Editing an antibody against a DUF302 protein

The target is a DUF302 domain-containing protein from Planotetraspora, or possibly one domain of it. The binder is an antibody Fv, a pair of heavy and light variable domains. Every structure and binding effect here is computed, and nothing has been measured.

Target sequence: MSDLEKRISAYGHAETVRRLEQEIGSRGATIYGRVDHAANAVSAGMRMPPTVVLIFGNPRGGTLIMQSAPAAAYDLPLRVLVREAGPEVLVEYRRPELLAAAFGLTAEAVAPLHVIDEIVLAATAPPSPEGRD

Starting design: VH: DVQLQESGPSLVKPSQTLSLTCSVTGDSISTKSWSWIRKFPGNRLEYMGYVNSDGRPSYNPSLKSRISITRDTSKNQYYLDLNSVTTEDTATYYCANYFNFYWGQGTLVTVSA VL: DIVLTQSPATLSVTPGNSVSLSCRASQSIGKLLHWYQQKSHESPRLLIKYAVARESGIPSRFSGSGSGTDFTLSINSVETEDFGMYFCQQRQSLLRTFGGGTKLEIK

Predicted complex (target, then binder):
């Protein structure tokens, strides 16, 4: 079983990252950090395909989880990986059920984290036939 | 907290445009996404679409040629326009946030000659 | 379109008894299912989000289960204020769809 859920984006890498940031913000979540691995590689005199990790969350949902299982703080807030893989742009993230398994949380406790599925869907889906994105 | 209220006419003639306003209080519409849903007689619910935080909409394909969802951030309102209505568009219209956690009270719109 | 089929269409129950309402999806939707209650002349009320997470303020007699294609809303010891319509909604696609509803009525 893969540790990461994977979606192919309809958009280029930079546009996919921009769309994710917009969807995160429009749902009231906070972006806590951004790691640009390709830029970091350049600073070391090396090259790799575009690879960005967005770190984001909602303190209310995260706090409830960490009150129940304090060690879950190691894997929160949520992270989403955007990377080029050949001709494709992939968006990858950990399924909430894996967090539950790792820290002994109930399905009910982690279910609100499925907001990440909705964020990624909105950021990666092709334009609606009647609209342009 | 967040409250949504629909307003607009309760009666619209066939072939005309149905126009509704959703007034939002307790939050700014400019940073979030907002949706319209309708309920037909007989209890069938239909998701009509949404407008996201940058003003771009997404529509139910069955409505795409007739629907427009727009907003006015200075008034903290967003709008539904449904063109060329028929009696089959008679329904209770709801505005709701993107996640559909908060709904307005709904407004019944009857399409009748 | 993702079709949600709710069964039964109508469920008659004596208060104090427990019931289960079914929602079946035409394709896998993971956990991306919400349950709503709607009483006459009211707007829909969110009960359960993401298949299993009870919304704040919802009585503990309501619970949700399932993933993939088969979902259940359970009401333990039904109370008279529970009757009305119950709808499921999927959010796996940007085109959200609803089930046809189950009417819960007092026997």
């Amino acid at each position: 079983m893969s540790d990461l859920e994977k979606r192919i984006s309809a958009y280029g890498h930079a546009e996919t990252v921009r769309r994710l940031e917009q969807e995160i913000g429009s749902r009231g979540a906070t972006i806590y950090g951004r790691v640009d691995h390709a830029a970091n590689a350049v600073s070391a005199g090396m090259r790799m395909p575009p690879t960005v990790v967005l770190i984001f969350g909602n303190p209310r949902g995260g706090t409830l989880i960490m009150q129940s299982a304090p060690a879950a703080a190691y894997d929160l807030p949520l992270r989403v990986l955007v990377r080029e893989a050949g001709p494709e742009v992939l968006v990858e993230y950990r399924r909430p059920e894996l967090l539950a398994a790792a820290f002994g949380l109930t399905a009910e406790a982690v279910a609100p984290l499925h907001v990440i599925d909705e964020i990624v869907l909105a950021a990666t889906a092709p334009p609606s036939p009647e609209g342009r994105d | 907290d967040v409250q949504l209220q629909e307003s607009g006419p309760s009666l619209v003639k066939p072939s005309q445009t149905l126009s509704l306003t959703c007034s939002v209080t307790g939050d700014s519409i400019s940073t979030k996404s907002w949706s319209w849903i309708r309920k037909f007689p007989g209890n069938r619910l239909e998701y009509m679409g949404y407008v996201n935080s940058d003003g771009r909409p997404s529509y139910n394909p069955s409505l795409k040629s007739r629907i427009s969802i727009t907003r006015d951030t200075s008034k903290n309102q967003y709008y539904l326009d449904l063109n060329s209505v028929t009696t089959e568009d008679t329904a209770t219209y709801y505005c709701a946030n993107y996640f559909n956690f908060y709904w307005g009270q709904g407004t019944l719109v009857t399409v009748s000659a | 379109d993702i079709v949600l089929t709710q069964s039964p269409a109508t469920l008659s129950v004596t208060p104090g008894n427990s019931v289960s309402l079914s929602c079946r999806a035409s394709q896998s939707i993971g956990k991306l299912l919400h349950w709503y209650q709607q009483k006459s002349h009211e707007s829909p009320r969110l009960l359960i989000k993401y298949a299993v997470a009870r919304e704040s303020g919802i009585p503990s007699r309501f619970s949700g289960s399932g993933s993939g294609t088969d979902f259940t809303l359970s009401i333990n010891s039904v109370e008279t204020e529970d009757f009305g319509m119950y709808f499921c909604q999927q959010r796996q696609s940007l085109l959200r769809t609803f089930g046809g509803g189950t009417k819960l009525e007092i026997k």

The site is mostly helical. One stretch runs from R18 to R27, and another, from A107 to A122, mixes acidic and nonpolar side chains. E97 and the tail ending at D133 also contribute. Binder residues carry H: or L: for the heavy or light chain, numbered sequentially rather than by an antibody scheme; target residues have no prefix. Each candidate is built from the working design, the best so far, and compared with it.

True or false: H:R56D/L:A53Y is predicted to favor binding? False; it strongly disfavors it. H:R56 sits near the target's R18 and R19, so reversing its charge looks sensible, while L:A53 rests against P112. The candidate has no reliable pose, however. Tyrosine may be too big for the alanine's spot, but either edit could be responsible.

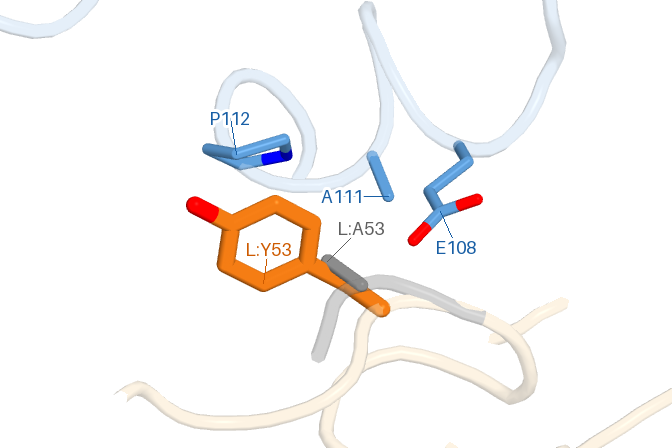
L:A53Y beside target E108, A111 and P112, with the old side chain gray, the new one orange and the target blue. The close-ups each come from a single predicted structure, whose polar contacts are dashed; the text counts only contacts that most of the models share.

Does L:L94Q/L:R96T hold the target more tightly? Seemingly not; its predicted grip loosens sharply, and no dependable pose emerges. L:L94 lies against L121, and L:R96 forms a salt bridge with E118 despite being near R27. Giving up that charge pair plausibly hurts, though the leucine changes too.

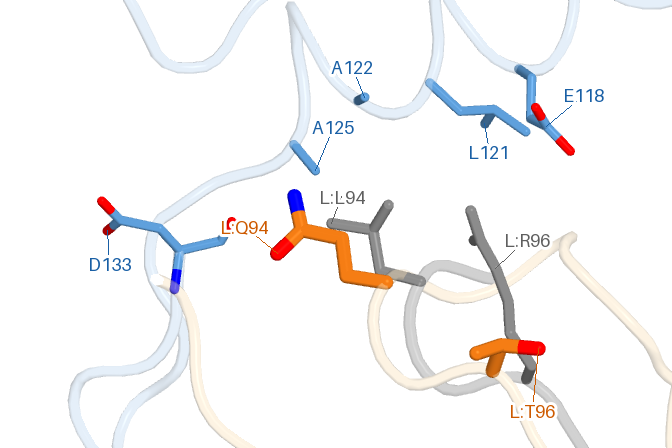
L:L94Q/L:R96T with target E118, L121, A122, A125 and D133.

Does L:L32I/L:S93Y make this a weaker binder? Yes, much weaker in the prediction. L:L32 leans on D117, and L:S93 only grazes L121. Branching nearer the backbone or adding a large ring could disturb the fit, but the pose is too uncertain to tell.

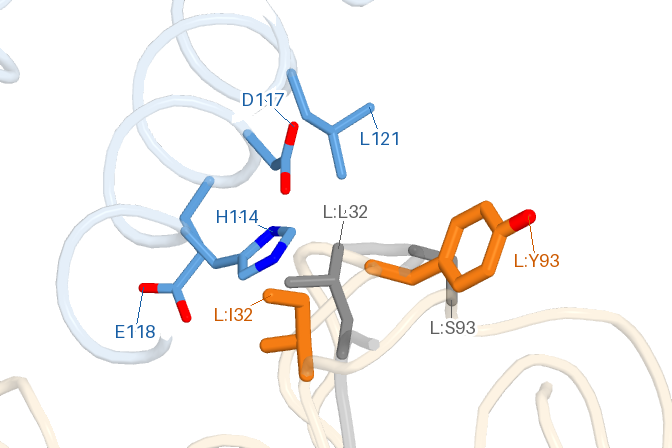
L:L32I/L:S93Y with target H114, D117, E118 and L121.

How does L:K31W/L:V52N change binding? It badly erodes predicted binding, leaving no trustworthy pose. L:K31 touches H114, and L:V52 touches A107 and E108. Losing a positive charge near an acidic surface and making a nonpolar contact polar are both possible costs.

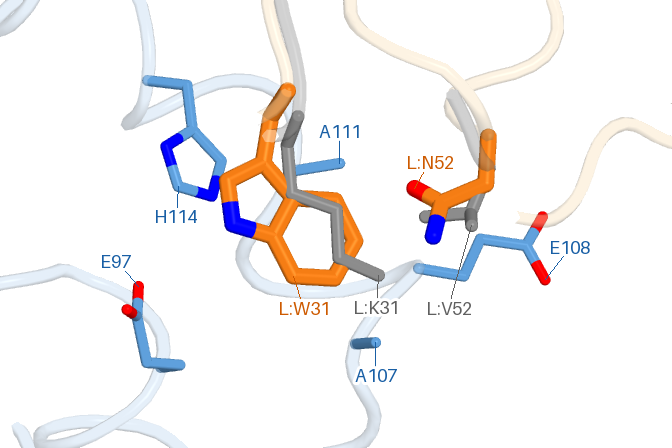
L:K31W/L:V52N with target E97, A107, E108, A111 and H114.

What does H:P57I/L:V52L do to affinity? It raises predicted affinity. At L:52, valine's contacts with A107 and E108 give way to leucine's with A107 and A111, a nonpolar pairing that seems apt. H:I57 brushes R132, where proline had no lasting contact. Elsewhere, L:K31 gains a salt bridge with E97 and L:L32 reaches E118, while H:D54, H:F99 and L:L94 lose some packing. The credit cannot be divided, and both edits enter the working design.

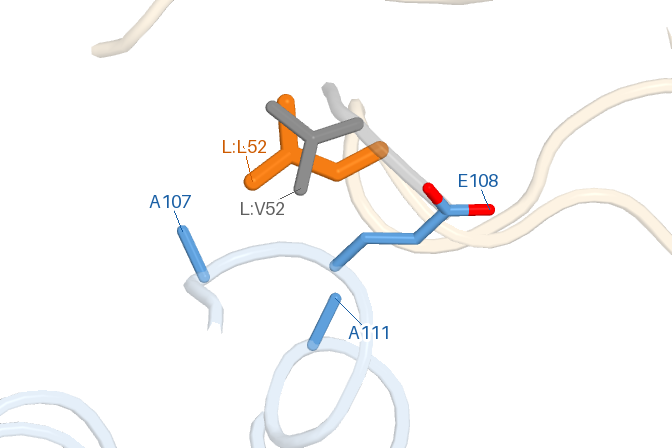
L:V52L with target A107, E108 and A111.

True or false: H:I57D/L:L52H is expected to favor binding? False; it disfavors it heavily. Histidine keeps A107 but loses A111, and aspartate makes no stable contact, even with R132 nearby. L:L32 also slips off E118, and packing gained by H:F99, L:K31 and L:L94 does not compensate. This fits a preference for a nonpolar residue at L:52, without isolating it.

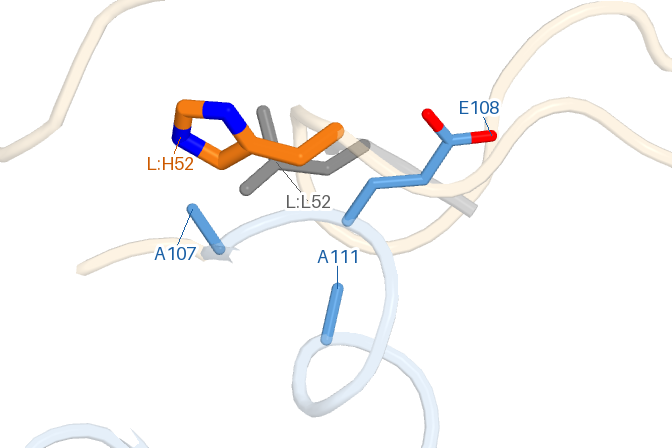
L:L52H with target A107, E108 and A111.

Does H:R56Y cling more tightly? Seemingly not; the modelled grip is far looser, with no convincing pose. In the working design, H:R56 lies near R19 but also packs against D133 and hydrogen bonds to its backbone. This lone edit suggests that arginine's hold on the tail outweighs any repulsion.

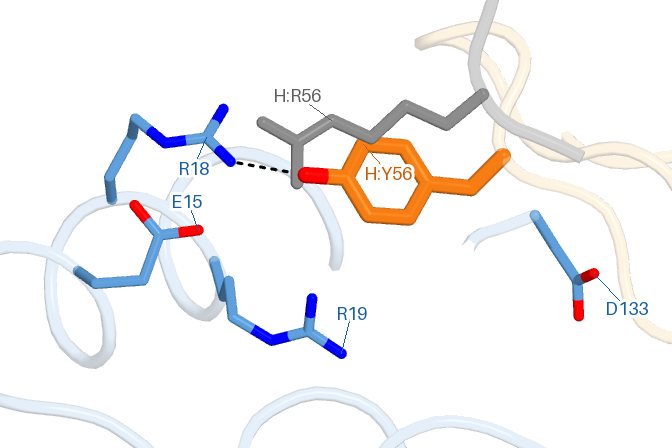
H:R56Y with target E15, R18, R19 and D133.

Is L:Y50N/L:Q92I a weaker binder? Yes, it is predicted to be far weaker and cannot be placed reliably. L:Y50 spreads across P112, H114 and V115 and hydrogen bonds to E118, whereas L:Q92 just skims L121. Asparagine cannot cover what the ring does, making it the likelier cause.

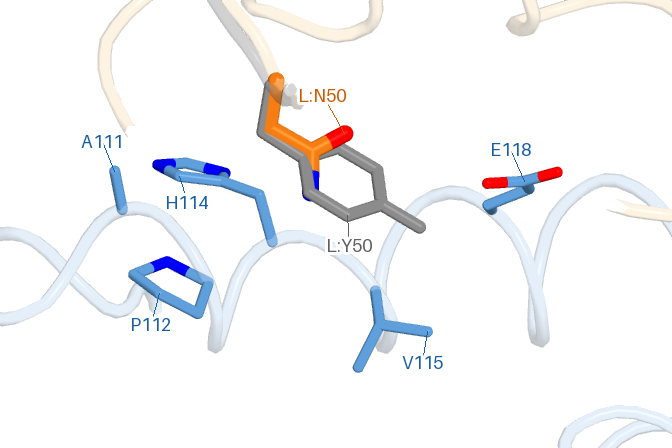
L:Y50N laid onto the earlier design's pose, with target A111, P112, H114, V115 and E118.

How does H:R56K/L:L32S affect binding? Computed binding falls steeply, and the pose becomes uncertain. Lysine keeps the charge but lacks the arginine's broad hydrogen-bonding tip for meeting D133. Serine offers little to replace leucine's packing against D117 and E118. Either loss might be enough.

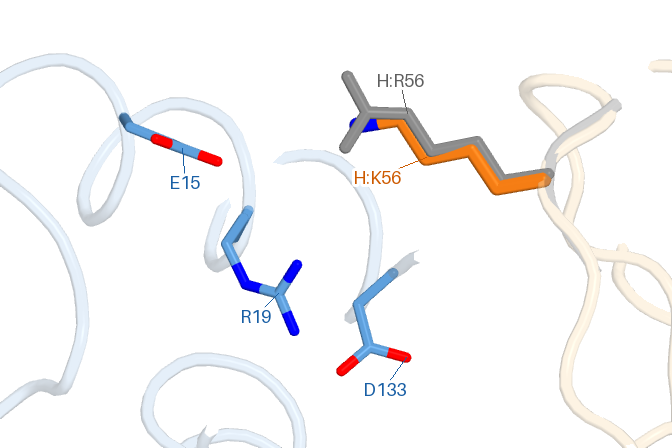
H:R56K laid onto the earlier design's pose, with target E15, R19 and D133.

What does H:D54W/L:A53I do to affinity? It greatly lowers predicted affinity, with no settled pose. H:D54 only just reaches Q22, and L:A53 still rests on P112. Both candidates that enlarge L:A53 fare badly, which hints at limited room, though each carries a second edit.

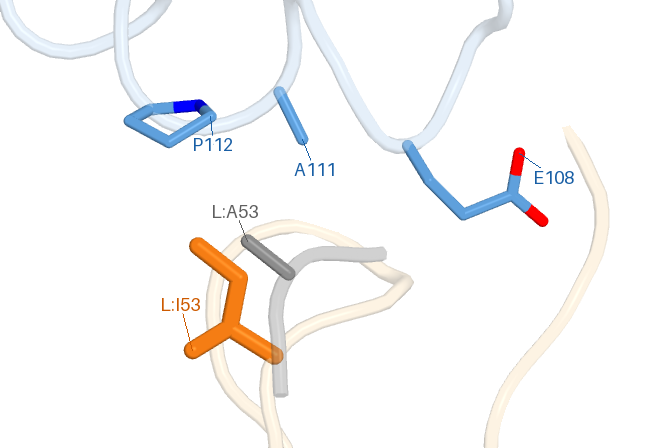
L:A53I with target E108, A111 and P112.

True or false: H:Y59L should favor binding? False; predicted binding is essentially unaffected. Neither tyrosine nor leucine keeps a contact with the target here, so the position appears peripheral. The working design retains tyrosine.

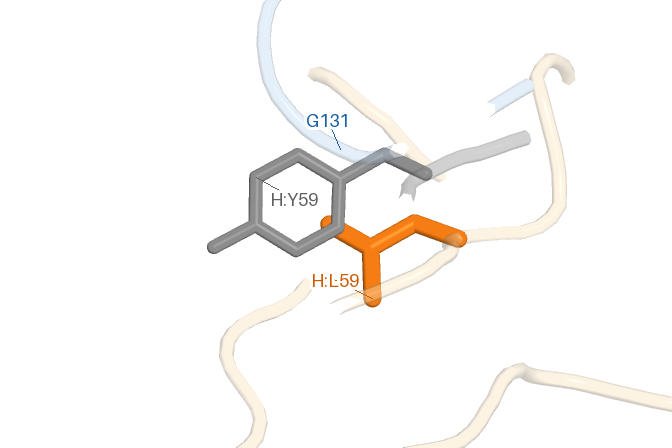
H:Y59L with target G131.

Does L:R91S/L:L94P hold on more tightly? Seemingly not; its predicted grip stays similar. Serine trades arginine's salt bridge with E118 for a hydrogen bond, still packs there, and removes a positive charge near R27. Proline gives up leucine's contact with A122. Meanwhile H:F99 gains S26, L:L32 gains H114, and H:Y98 loses its packing on R27. The changes may cancel out, and neither edit is kept.

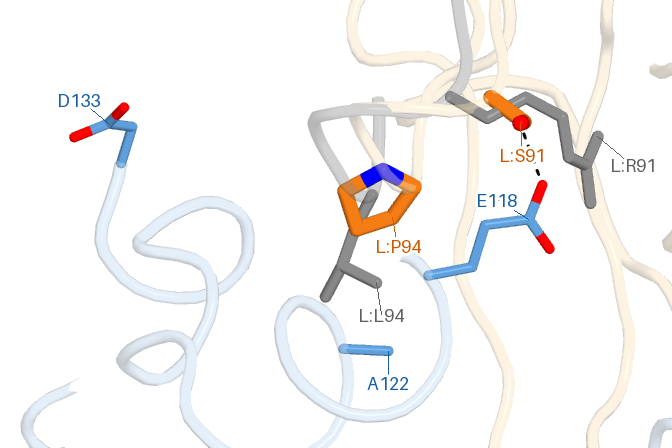
L:R91S/L:L94P with target E118, A122 and D133.

Does H:S33R weaken the binder? No, it is predicted to strengthen it. Serine scarcely meets S26, while the longer arginine reaches E23 and forms a salt bridge. That pairing apparently outweighs having R27 close by. This single edit joins the working design.

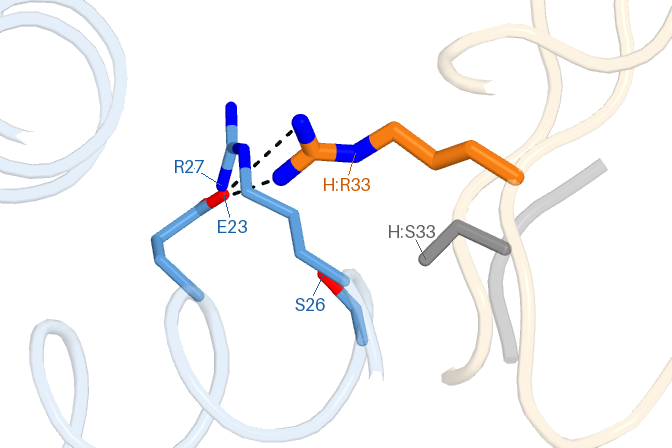
H:S33R with target E23, S26 and R27.

How does H:F99I/L:L95F change binding? It boosts predicted binding. Phenylalanine at H:99 touches S26 and R27, while isoleucine keeps only R27. L:95 has no persistent target contact before or after, and H:D54 loses a hydrogen bond to Q22. The contacts do not explain the gain. Both edits are carried forward.

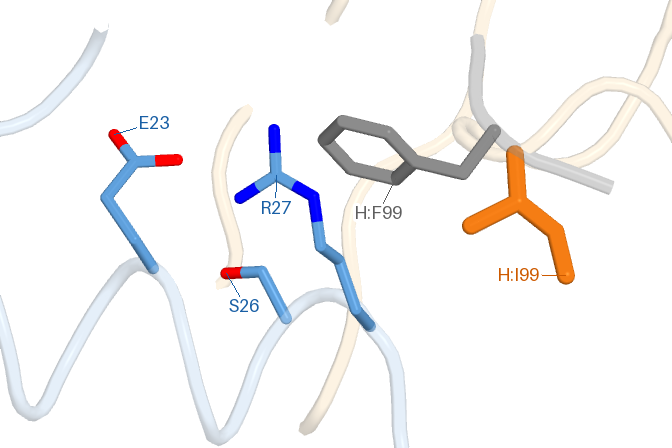
H:F99I with target E23, S26 and R27.

What does H:D54Q/L:Y50P do to affinity? Expected affinity drops sharply, and no credible pose remains. H:D54 has only a glancing contact with Q22, but L:Y50 covers A111, P112, H114 and V115 and hydrogen bonds to E118. Proline supplies neither ring face nor hydroxyl, so suspicion again falls on losing the tyrosine.

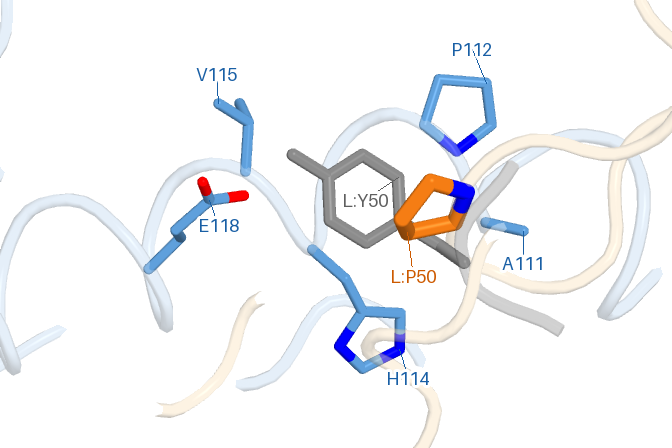
L:Y50P laid onto the earlier design's pose, with target A111, P112, H114, V115 and E118.

The best design overall carries H:S33R/H:P57I/H:F99I/L:V52L/L:L95F. Its predicted binding is far better than the starting design's, and its interface is modelled with confidence.

Final design: VH: DVQLQESGPSLVKPSQTLSLTCSVTGDSISTKRWSWIRKFPGNRLEYMGYVNSDGRISYNPSLKSRISITRDTSKNQYYLDLNSVTTEDTATYYCANYINFYWGQGTLVTVSA VL: DIVLTQSPATLSVTPGNSVSLSCRASQSIGKLLHWYQQKSHESPRLLIKYALARESGIPSRFSGSGSGTDFTLSINSVETEDFGMYFCQQRQSLFRTFGGGTKLEIK

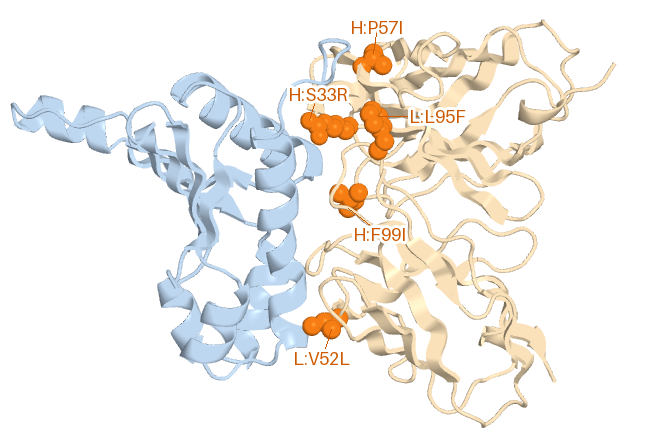
The whole final complex, with the target pale blue, the binder pale orange and side chains that differ from the start as orange spheres.

For this target, the predictions favor positive side chains placed against acidic ones: H:R33 at E23, H:R56 at D133, L:K31 at E97, and L:R91 and L:R96 at E118, although serine is tolerated at L:91 alongside L:L94P. They also favor close packing along the helices. That means tyrosine at L:50 over A111, P112, H114 and V115, leucine at L:52 against A107 and A111, a small alanine at L:53 against P112, and leucine at L:32 against D117 and E118. H:Y98 and H:I99 rest against R27.

The clearest thing to avoid is replacing H:R56 merely because a like charge is nearby. On the less direct evidence of paired edits, the predictions also discourage removing L:Y50 or L:R96, enlarging L:A53, and making L:52 polar.